The target is a luciferase domain-containing protein from Nitrososphaerota, possibly a single domain of it.

Target sequence: MTKILLAMDLSLKEQISSFIRSLPNVERKHDPMSEEAYFYGLRNFAHFHGSQHIDIRLSKPQQEEALRTHMAIPHQYAPQAGWVSCILETKEQADNTKRLIKQAYDTCVSLNTLHKAAN

Starting minibinder sequence: SPENRKIAKELRKELKKLLKEVEKRLKKDPLNAVLENFKDGIDYFLHPLVDTAGDEEKHKKAIRGARELIRMIKEYFAKN

Structure prediction before any mutation:
Amino acid sequence: MTKILLAMDLSLKEQISSFIRSLPNVERKHDPMSEEAYFYGLRNFAHFHGSQHIDIRLSKPQQEEALRTHMAIPHQYAPQAGWVSCILETKEQADNTKRLIKQAYDTCVSLNTLHKAAN
Amino acid sequence: SPENRKIAKELRKELKKLLKEVEKRLKKDPLNAVLENFKDGIDYFLHPLVDTAGDEEKHKKAIRGARELIRMIKEYFAKN
Repeated sequence: MTKILLAMDLSLKEQISSFIRSLPNVERKHDPMSEEAYFYGLRNFAHFHGSQHIDIRLSKPQQEEALRTHMAIPHQYAPQAGWVSCILETKEQADNTKRLIKQAYDTCVSLNTLHKAAN
Repeated sequence: SPENRKIAKELRKELKKLLKEVEKRLKKDPLNAVLENFKDGIDYFLHPLVDTAGDEEKHKKAIRGARELIRMIKEYFAKN
């Protein structure tokens, strides 16, 4: 009962930040672009701008698909690097955001594996 | 403010100079996550240093962020 009520009281932003922190080897850090940035190792893959806007770093194919399906909008300043923007106003938007965050995280894991193999 | 606009111009010049060096280093080390973060940060700040000049609080925030990024990049270059 109590845990369900607390989960229902959590803002969409808090639900997303909790999801990101549940992913293995993720660290929340300050970054020049954001007071709340998320890193896998040295890679910044997600960060908030306030409570209703999160930027997510995707691979180019993931970015193209996310934009094509309207799960995200183009990043205002850095679209060429695979970044997209997600707005957190609805539960559906938050669910889509979690899916994109998982994709970004999986890319971080894959890139880390490649880096270790090359060194 | 006129003072912050002058500062922002100088920061944009420095960021553009650093971007050339970051991109040069990325060609040699394309999977370097730190260099990729720096490139993304530079691309991010080049616009709001001009675009937020009409909103003093947002402009100050952009200036602070750009200064911090520049310091981080220069420290990285000094070590690497």

Every structure here, and every gain, loss or lack of change, is computed rather than measured.

What does N37T do in the binder's second helix?

Result: It ranks far below the starting design, which remains the template, the best design so far and the base for each step. Binder N37 hydrogen-bonds to the backbone of target L42 and N44. Threonine is shorter and branched, so it may fail to reach them, though the variant cannot be placed reliably on the target.

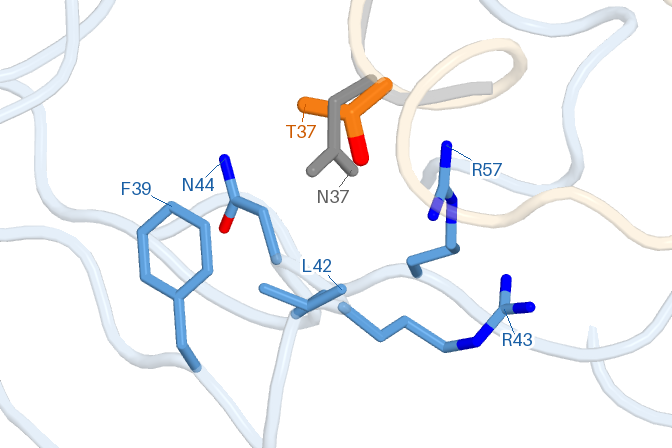
N37T laid onto the earlier design's pose near target L42, N44 and R57, with the old side chain gray, the new one orange and target residues blue. Each close-up shows one of several predicted models, with close polar atoms joined by dashes; the text counts only contacts that most of the models share.

How does A33I fare, a turn earlier in that helix?

Result: It is inferior by the score. Binder A33 rests its methyl group against target L42 and R43. Isoleucine may be too bulky there, but its binding position is uncertain.

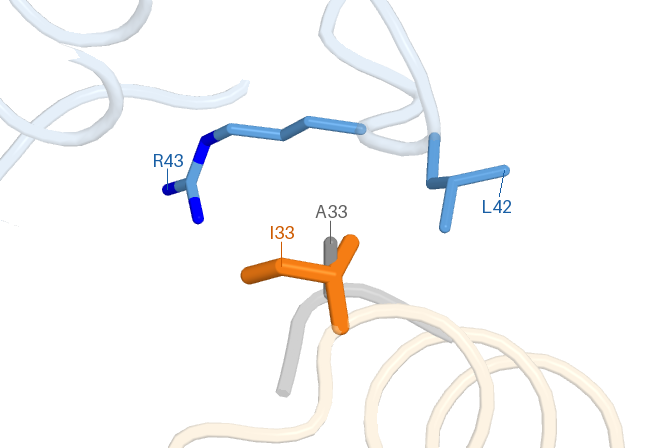
A33I beside target L42 and R43.

What comes of E36K+M72N, in the second and third helices?

Result: The pair is predicted to be very damaging and yields no dependable model of the complex. Binder E36 forms a salt bridge with target R43, which lysine would turn into a meeting of like charges. Binder M72 lies against target P32, a nonpolar ring less suited to asparagine. Either substitution could be responsible.

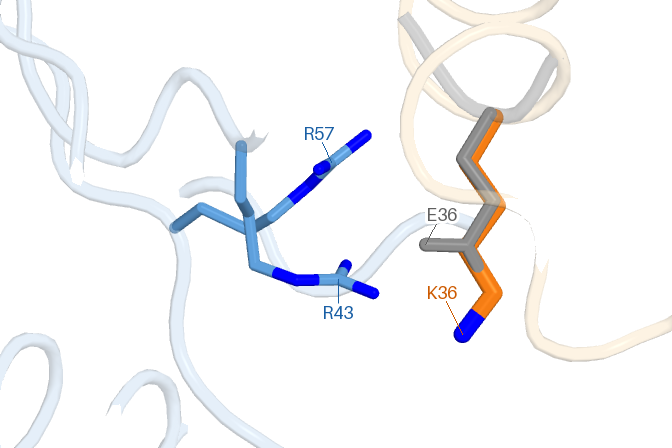
E36K laid onto the earlier design's pose, with target R43 and R57.

What about A33V?

Result: This too ranks lower, with an unresolved placement. Valine is smaller than isoleucine but also branches close to the backbone, and may fit less easily than alanine against target L42 and R43.

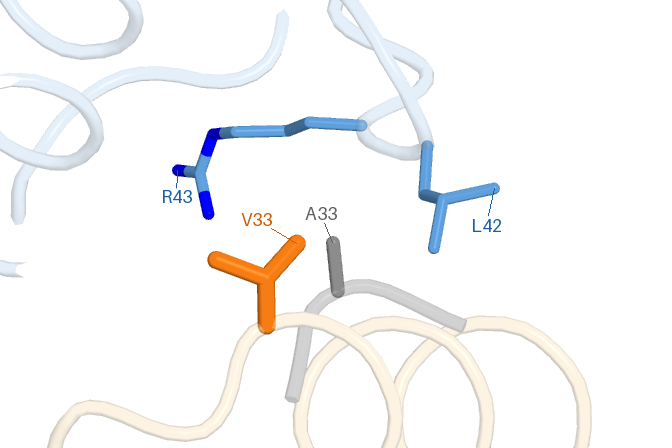
A33V next to target L42 and R43.

Where does N37Q+M72F rank?

Result: It falls far below the template, and its docking is uncertain. Glutamine keeps the amide of binder N37 but extends it, perhaps spoiling the hydrogen bonds to the backbone of target L42 and N44. Phenylalanine replaces the flexible M72 with a rigid ring near target P32. The two effects cannot be separated.

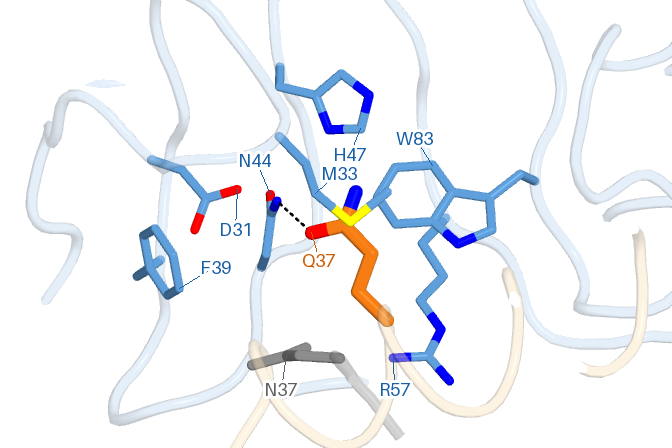
N37Q among target residues including F39, N44 and R57.

What is the effect of D43Y, in the second helix?

Result: It is predicted to be advantageous, and Y43 enters the template. Binder D43 hydrogen-bonds to target Q80, whereas tyrosine leans against that residue. A broad ring may gain more from covering Q80 than aspartate gains from a polar bond that must compete with water.

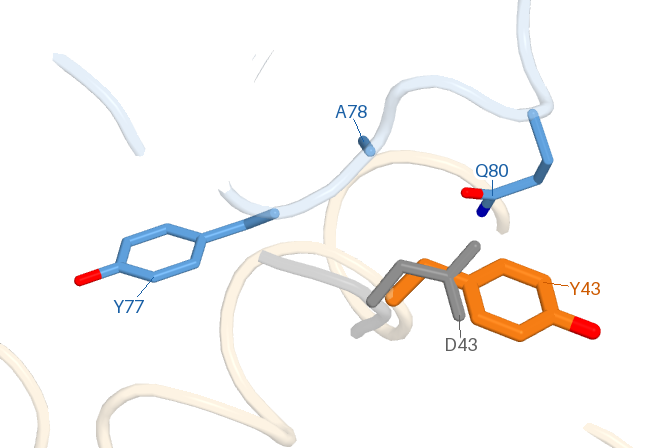
D43Y with target Y77, A78 and Q80.

How does A33I do on the new template?

Result: It is again inferior by the score. This time the contacts can be read: isoleucine touches target L42 and R43, as alanine does. However, binder N37 loses its hydrogen bond to the backbone of target N44 and gains one to target R57. Extra bulk at position 33 seems to disturb the bonding a turn away.

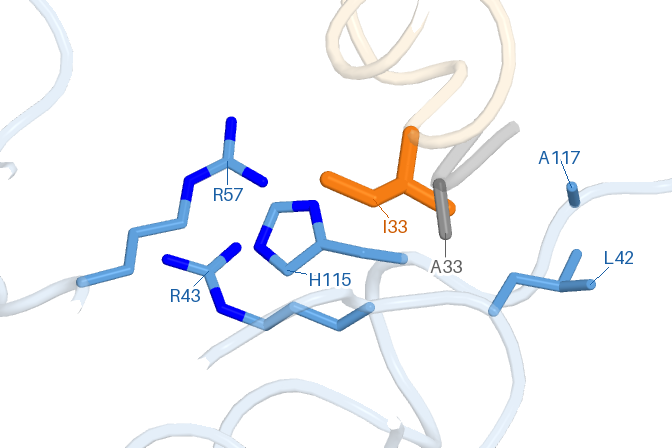
A33I with target L42, R43, R57 and H115.

What happens with D40N, midway along the second helix?

Result: It is predicted to diminish binding sharply. Binder D40 forms a salt bridge with target R57, and both touches and hydrogen-bonds to target W83. Asparagine keeps the W83 interactions and adds contact with target A81, but loses the salt bridge. Since the side chains are nearly the same shape, the negative charge is probably what matters.

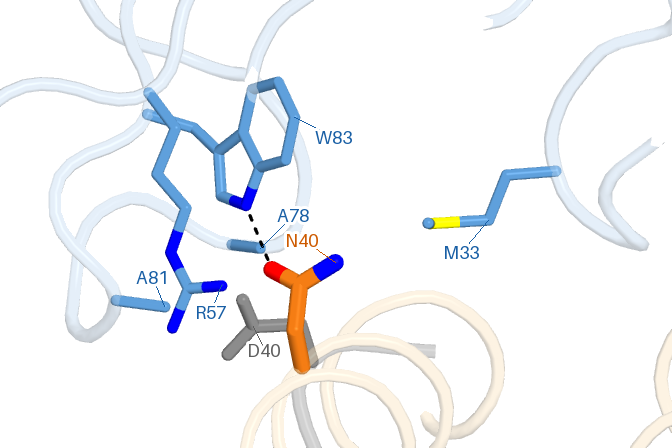
D40N near target R57, A81 and W83.

How does the third helix respond to E68M?

Result: The variant ranks lower. Binder E68 hydrogen-bonds to target H30 and lies along target P32. Methionine keeps the P32 contact and touches target D31, but the hydrogen bond disappears, and the added contact apparently does not repay it.

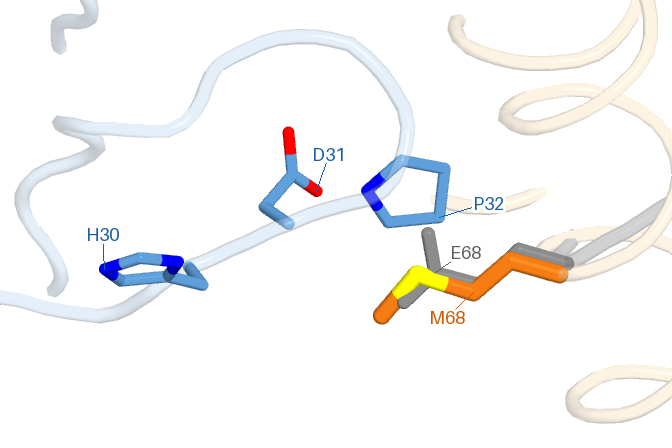
E68M alongside target H30, D31 and P32.

What does F45M bring to the second helix?

Result: It is predicted to be damaging. The ring of binder F45 meets both target P32 and M33, while methionine reaches only M33. Proline stacks well against aromatic rings, which may explain why another hydrophobic side chain falls short.

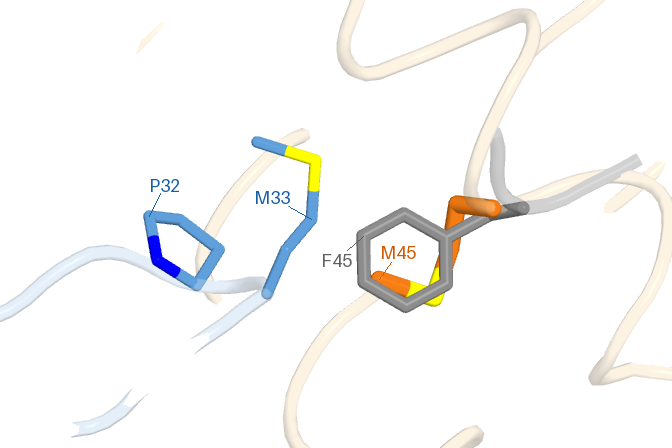
F45M with target P32 and M33.

How do A33S+D40A fare together?

Result: They rank much lower, with no trustworthy binding arrangement. Serine adds a polar group where binder A33 meets target L42 and R43. Alanine at 40 can neither pair with target R57 nor hydrogen-bond to target W83. Given D40N, the lost charge could suffice, leaving serine's share unknown.

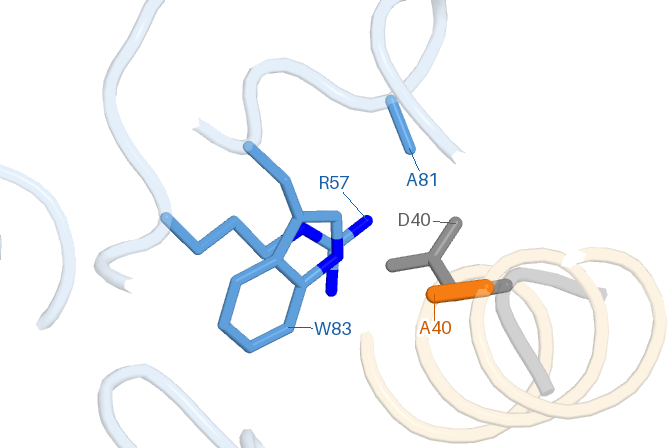
D40A near target R57, A81 and W83.

What follows from E68Y?

Result: It is inferior by the score. Like methionine, tyrosine sits against target D31 and P32 without the hydrogen bond that binder E68 makes to target H30. Its hydroxyl could form such a bond in principle, but does not in this model.

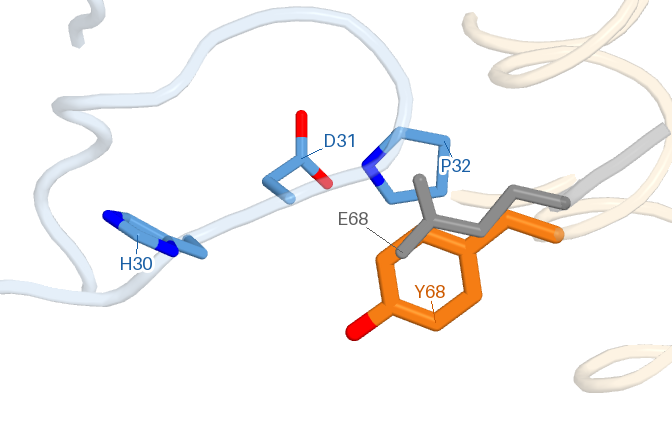
E68Y beside target H30, D31 and P32.

How does D40I compare with the template?

Result: It is predicted to be highly damaging. Isoleucine nestles among target M33, A78, A81 and W83, but gives up the salt bridge to R57 and the hydrogen bond to W83. Binder N37 also leaves the backbone of target L42 and N44 and bonds to target D31. Wider hydrophobic contact seems a poor exchange for this polar network.

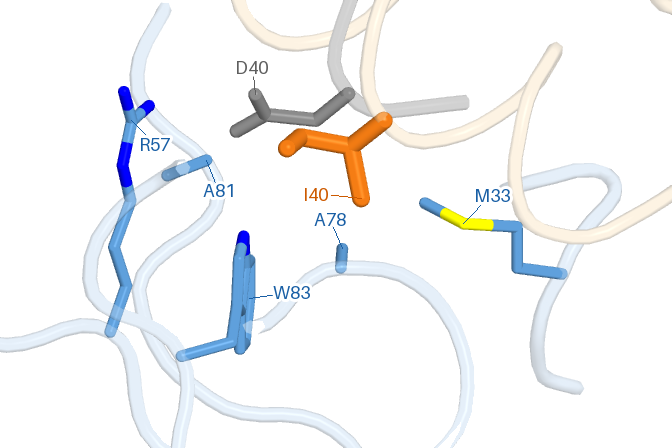
D40I among target M33, R57, A78, A81 and W83.

What does the pairing A33H+D40Q do?

Result: It ranks far lower, and the model cannot settle where it sits. Histidine brings a ring to binder A33's place by target L42 and R43, while glutamine removes the charge facing target R57. Both echo earlier losses, but neither is isolated here.

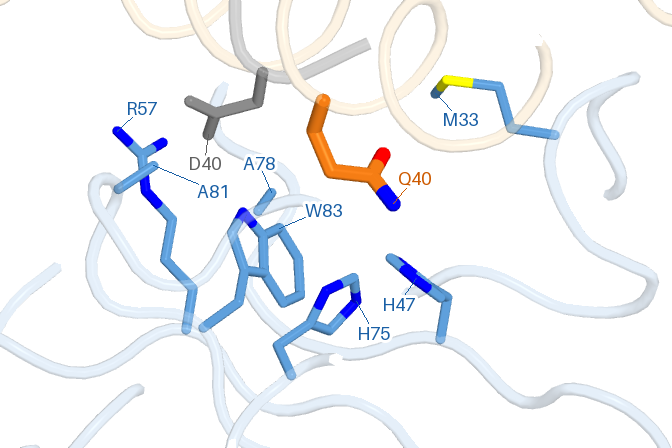
D40Q with target residues including R57, A81 and W83.

What is the outcome of D29N+E68R, in a loop and the third helix?

Result: The combination is predicted to diminish binding. Binder D29 only grazes target H115, and asparagine makes no lasting contact; binder L31 also loses its contact with H115. Arginine at 68 stays against target P32 and hydrogen-bonds to the backbone of target H30. The cost could come from the loop, the charge reversal or both.

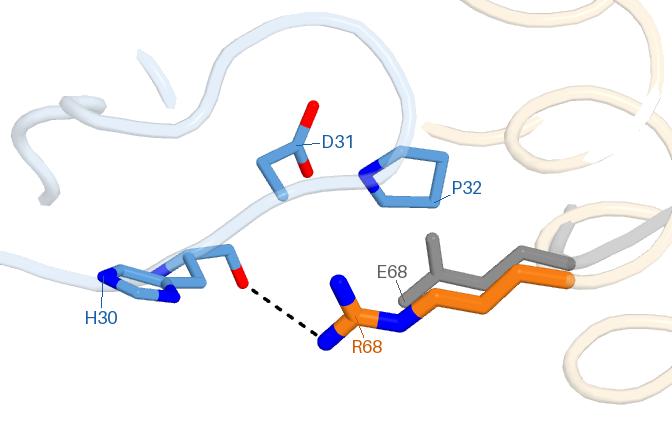
E68R near target H30, D31 and P32.

Where does D40P place?

Result: It is far inferior by the score. Proline touches target M33 and W83 but forms neither the R57 salt bridge nor the W83 hydrogen bond, and it may also strain the helix. Elsewhere, binder Y43 gains contact with target Y77, while binder L31 parts from target H115.

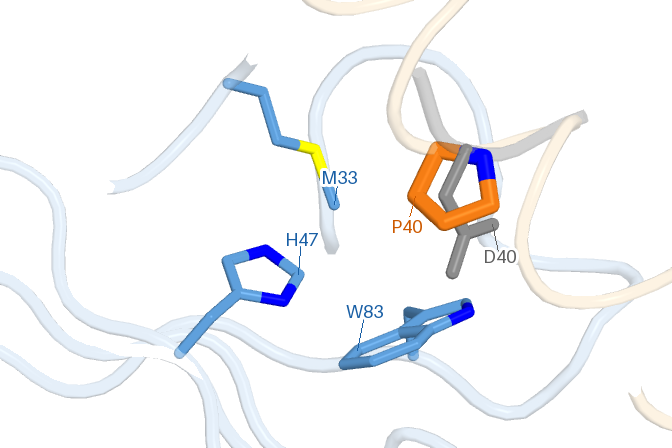
D40P with target M33, H47 and W83, the old binder laid onto the new pose.

What do N37L+G41Q do, a turn apart in the second helix?

Result: They are predicted to be severely damaging, and the complex has no reliable structure. Leucine's side chain cannot make binder N37's hydrogen bonds to the backbone of target L42 and N44. Binder G41 just brushes target M33, and glutamine might crowd that spot. Their separate costs are unknown.

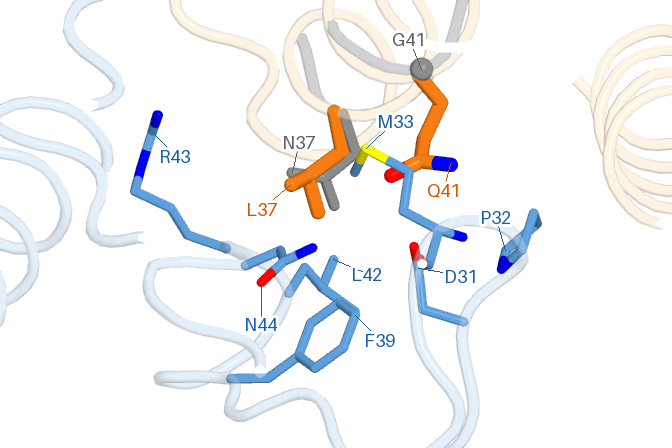
N37L+G41Q laid onto the earlier design's pose, near target M33, F39, L42 and N44.

How does H47L+P48K fare, farther along that helix?

Result: It is superior by the score, and both substitutions join the template. Binder L47 and K48 lie against target Y77, as histidine and proline do before the change. Binder D51 gains hydrogen bonds to target Q76 and Y77, and binder D29 gains one to target H115. Leucine and lysine's carbon chain suit an aromatic face, and removing proline may let the helix settle, but neither substitution can be credited alone.

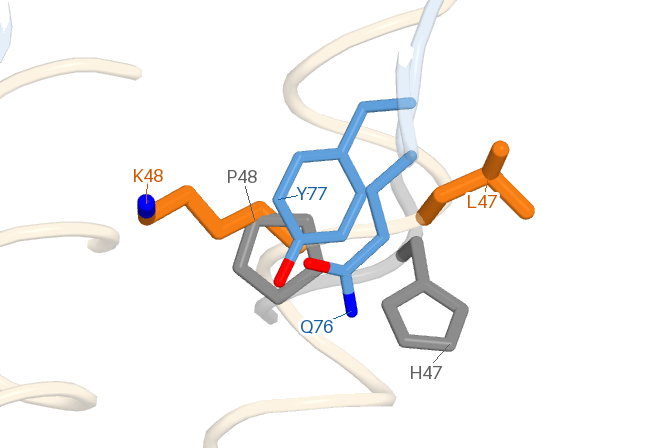
H47L+P48K with target Q76 and Y77.

The best design overall carries D43Y+H47L+P48K. It ranks far above the start, and its interface is predicted with confidence.

Final sequence: SPENRKIAKELRKELKKLLKEVEKRLKKDPLNAVLENFKDGIYYFLLKLVDTAGDEEKHKKAIRGARELIRMIKEYFAKN

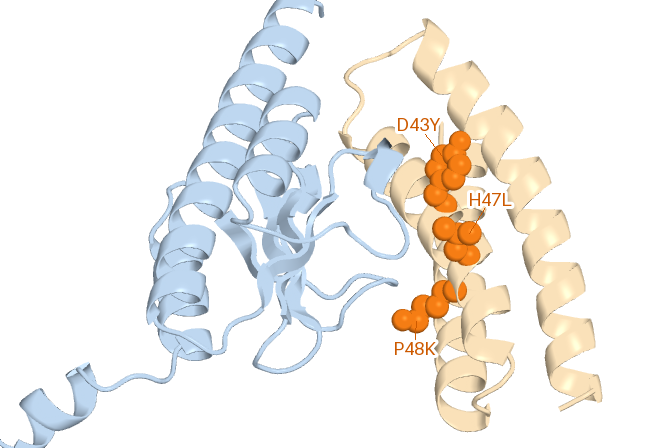
The whole final complex, with the target pale blue, the binder pale orange and the side chains that differ from the start as orange spheres.

What does this target want from a binder?

The predictions favor a polar core on the binder's second helix. Aspartate at 40 pairs with target R57 and hydrogen-bonds to W83, and every replacement tried, all uncharged, ranks far lower. Asparagine at 37 bonds to the backbone of target L42 and N44. Glutamate at 36 bridges to target R43 and R57 in the final model, though it is varied only as part of a pair. Alanine is preferred at 33, against target L42 and R43.

Around that core, the models favor covering target side chains. Binder Y43 lies on target Q80, and binder Y44, L47 and K48 gather around target Y77, with binder D51 adding hydrogen bonds. Target P32 is met by binder F45, L69 and M72, and by E68, which also bonds to target H30. In the loop, binder D29 and L31 engage target H115. Of these, Y44, D51, L69 and L31 are never varied, so their importance is inferred from contacts alone.

The predictions argue against removing the charge at 40, replacing the asparagine at 37, adding bulk at 33, swapping the ring at 45 for methionine, or trading the hydrogen bond at 68 for extra surface contact.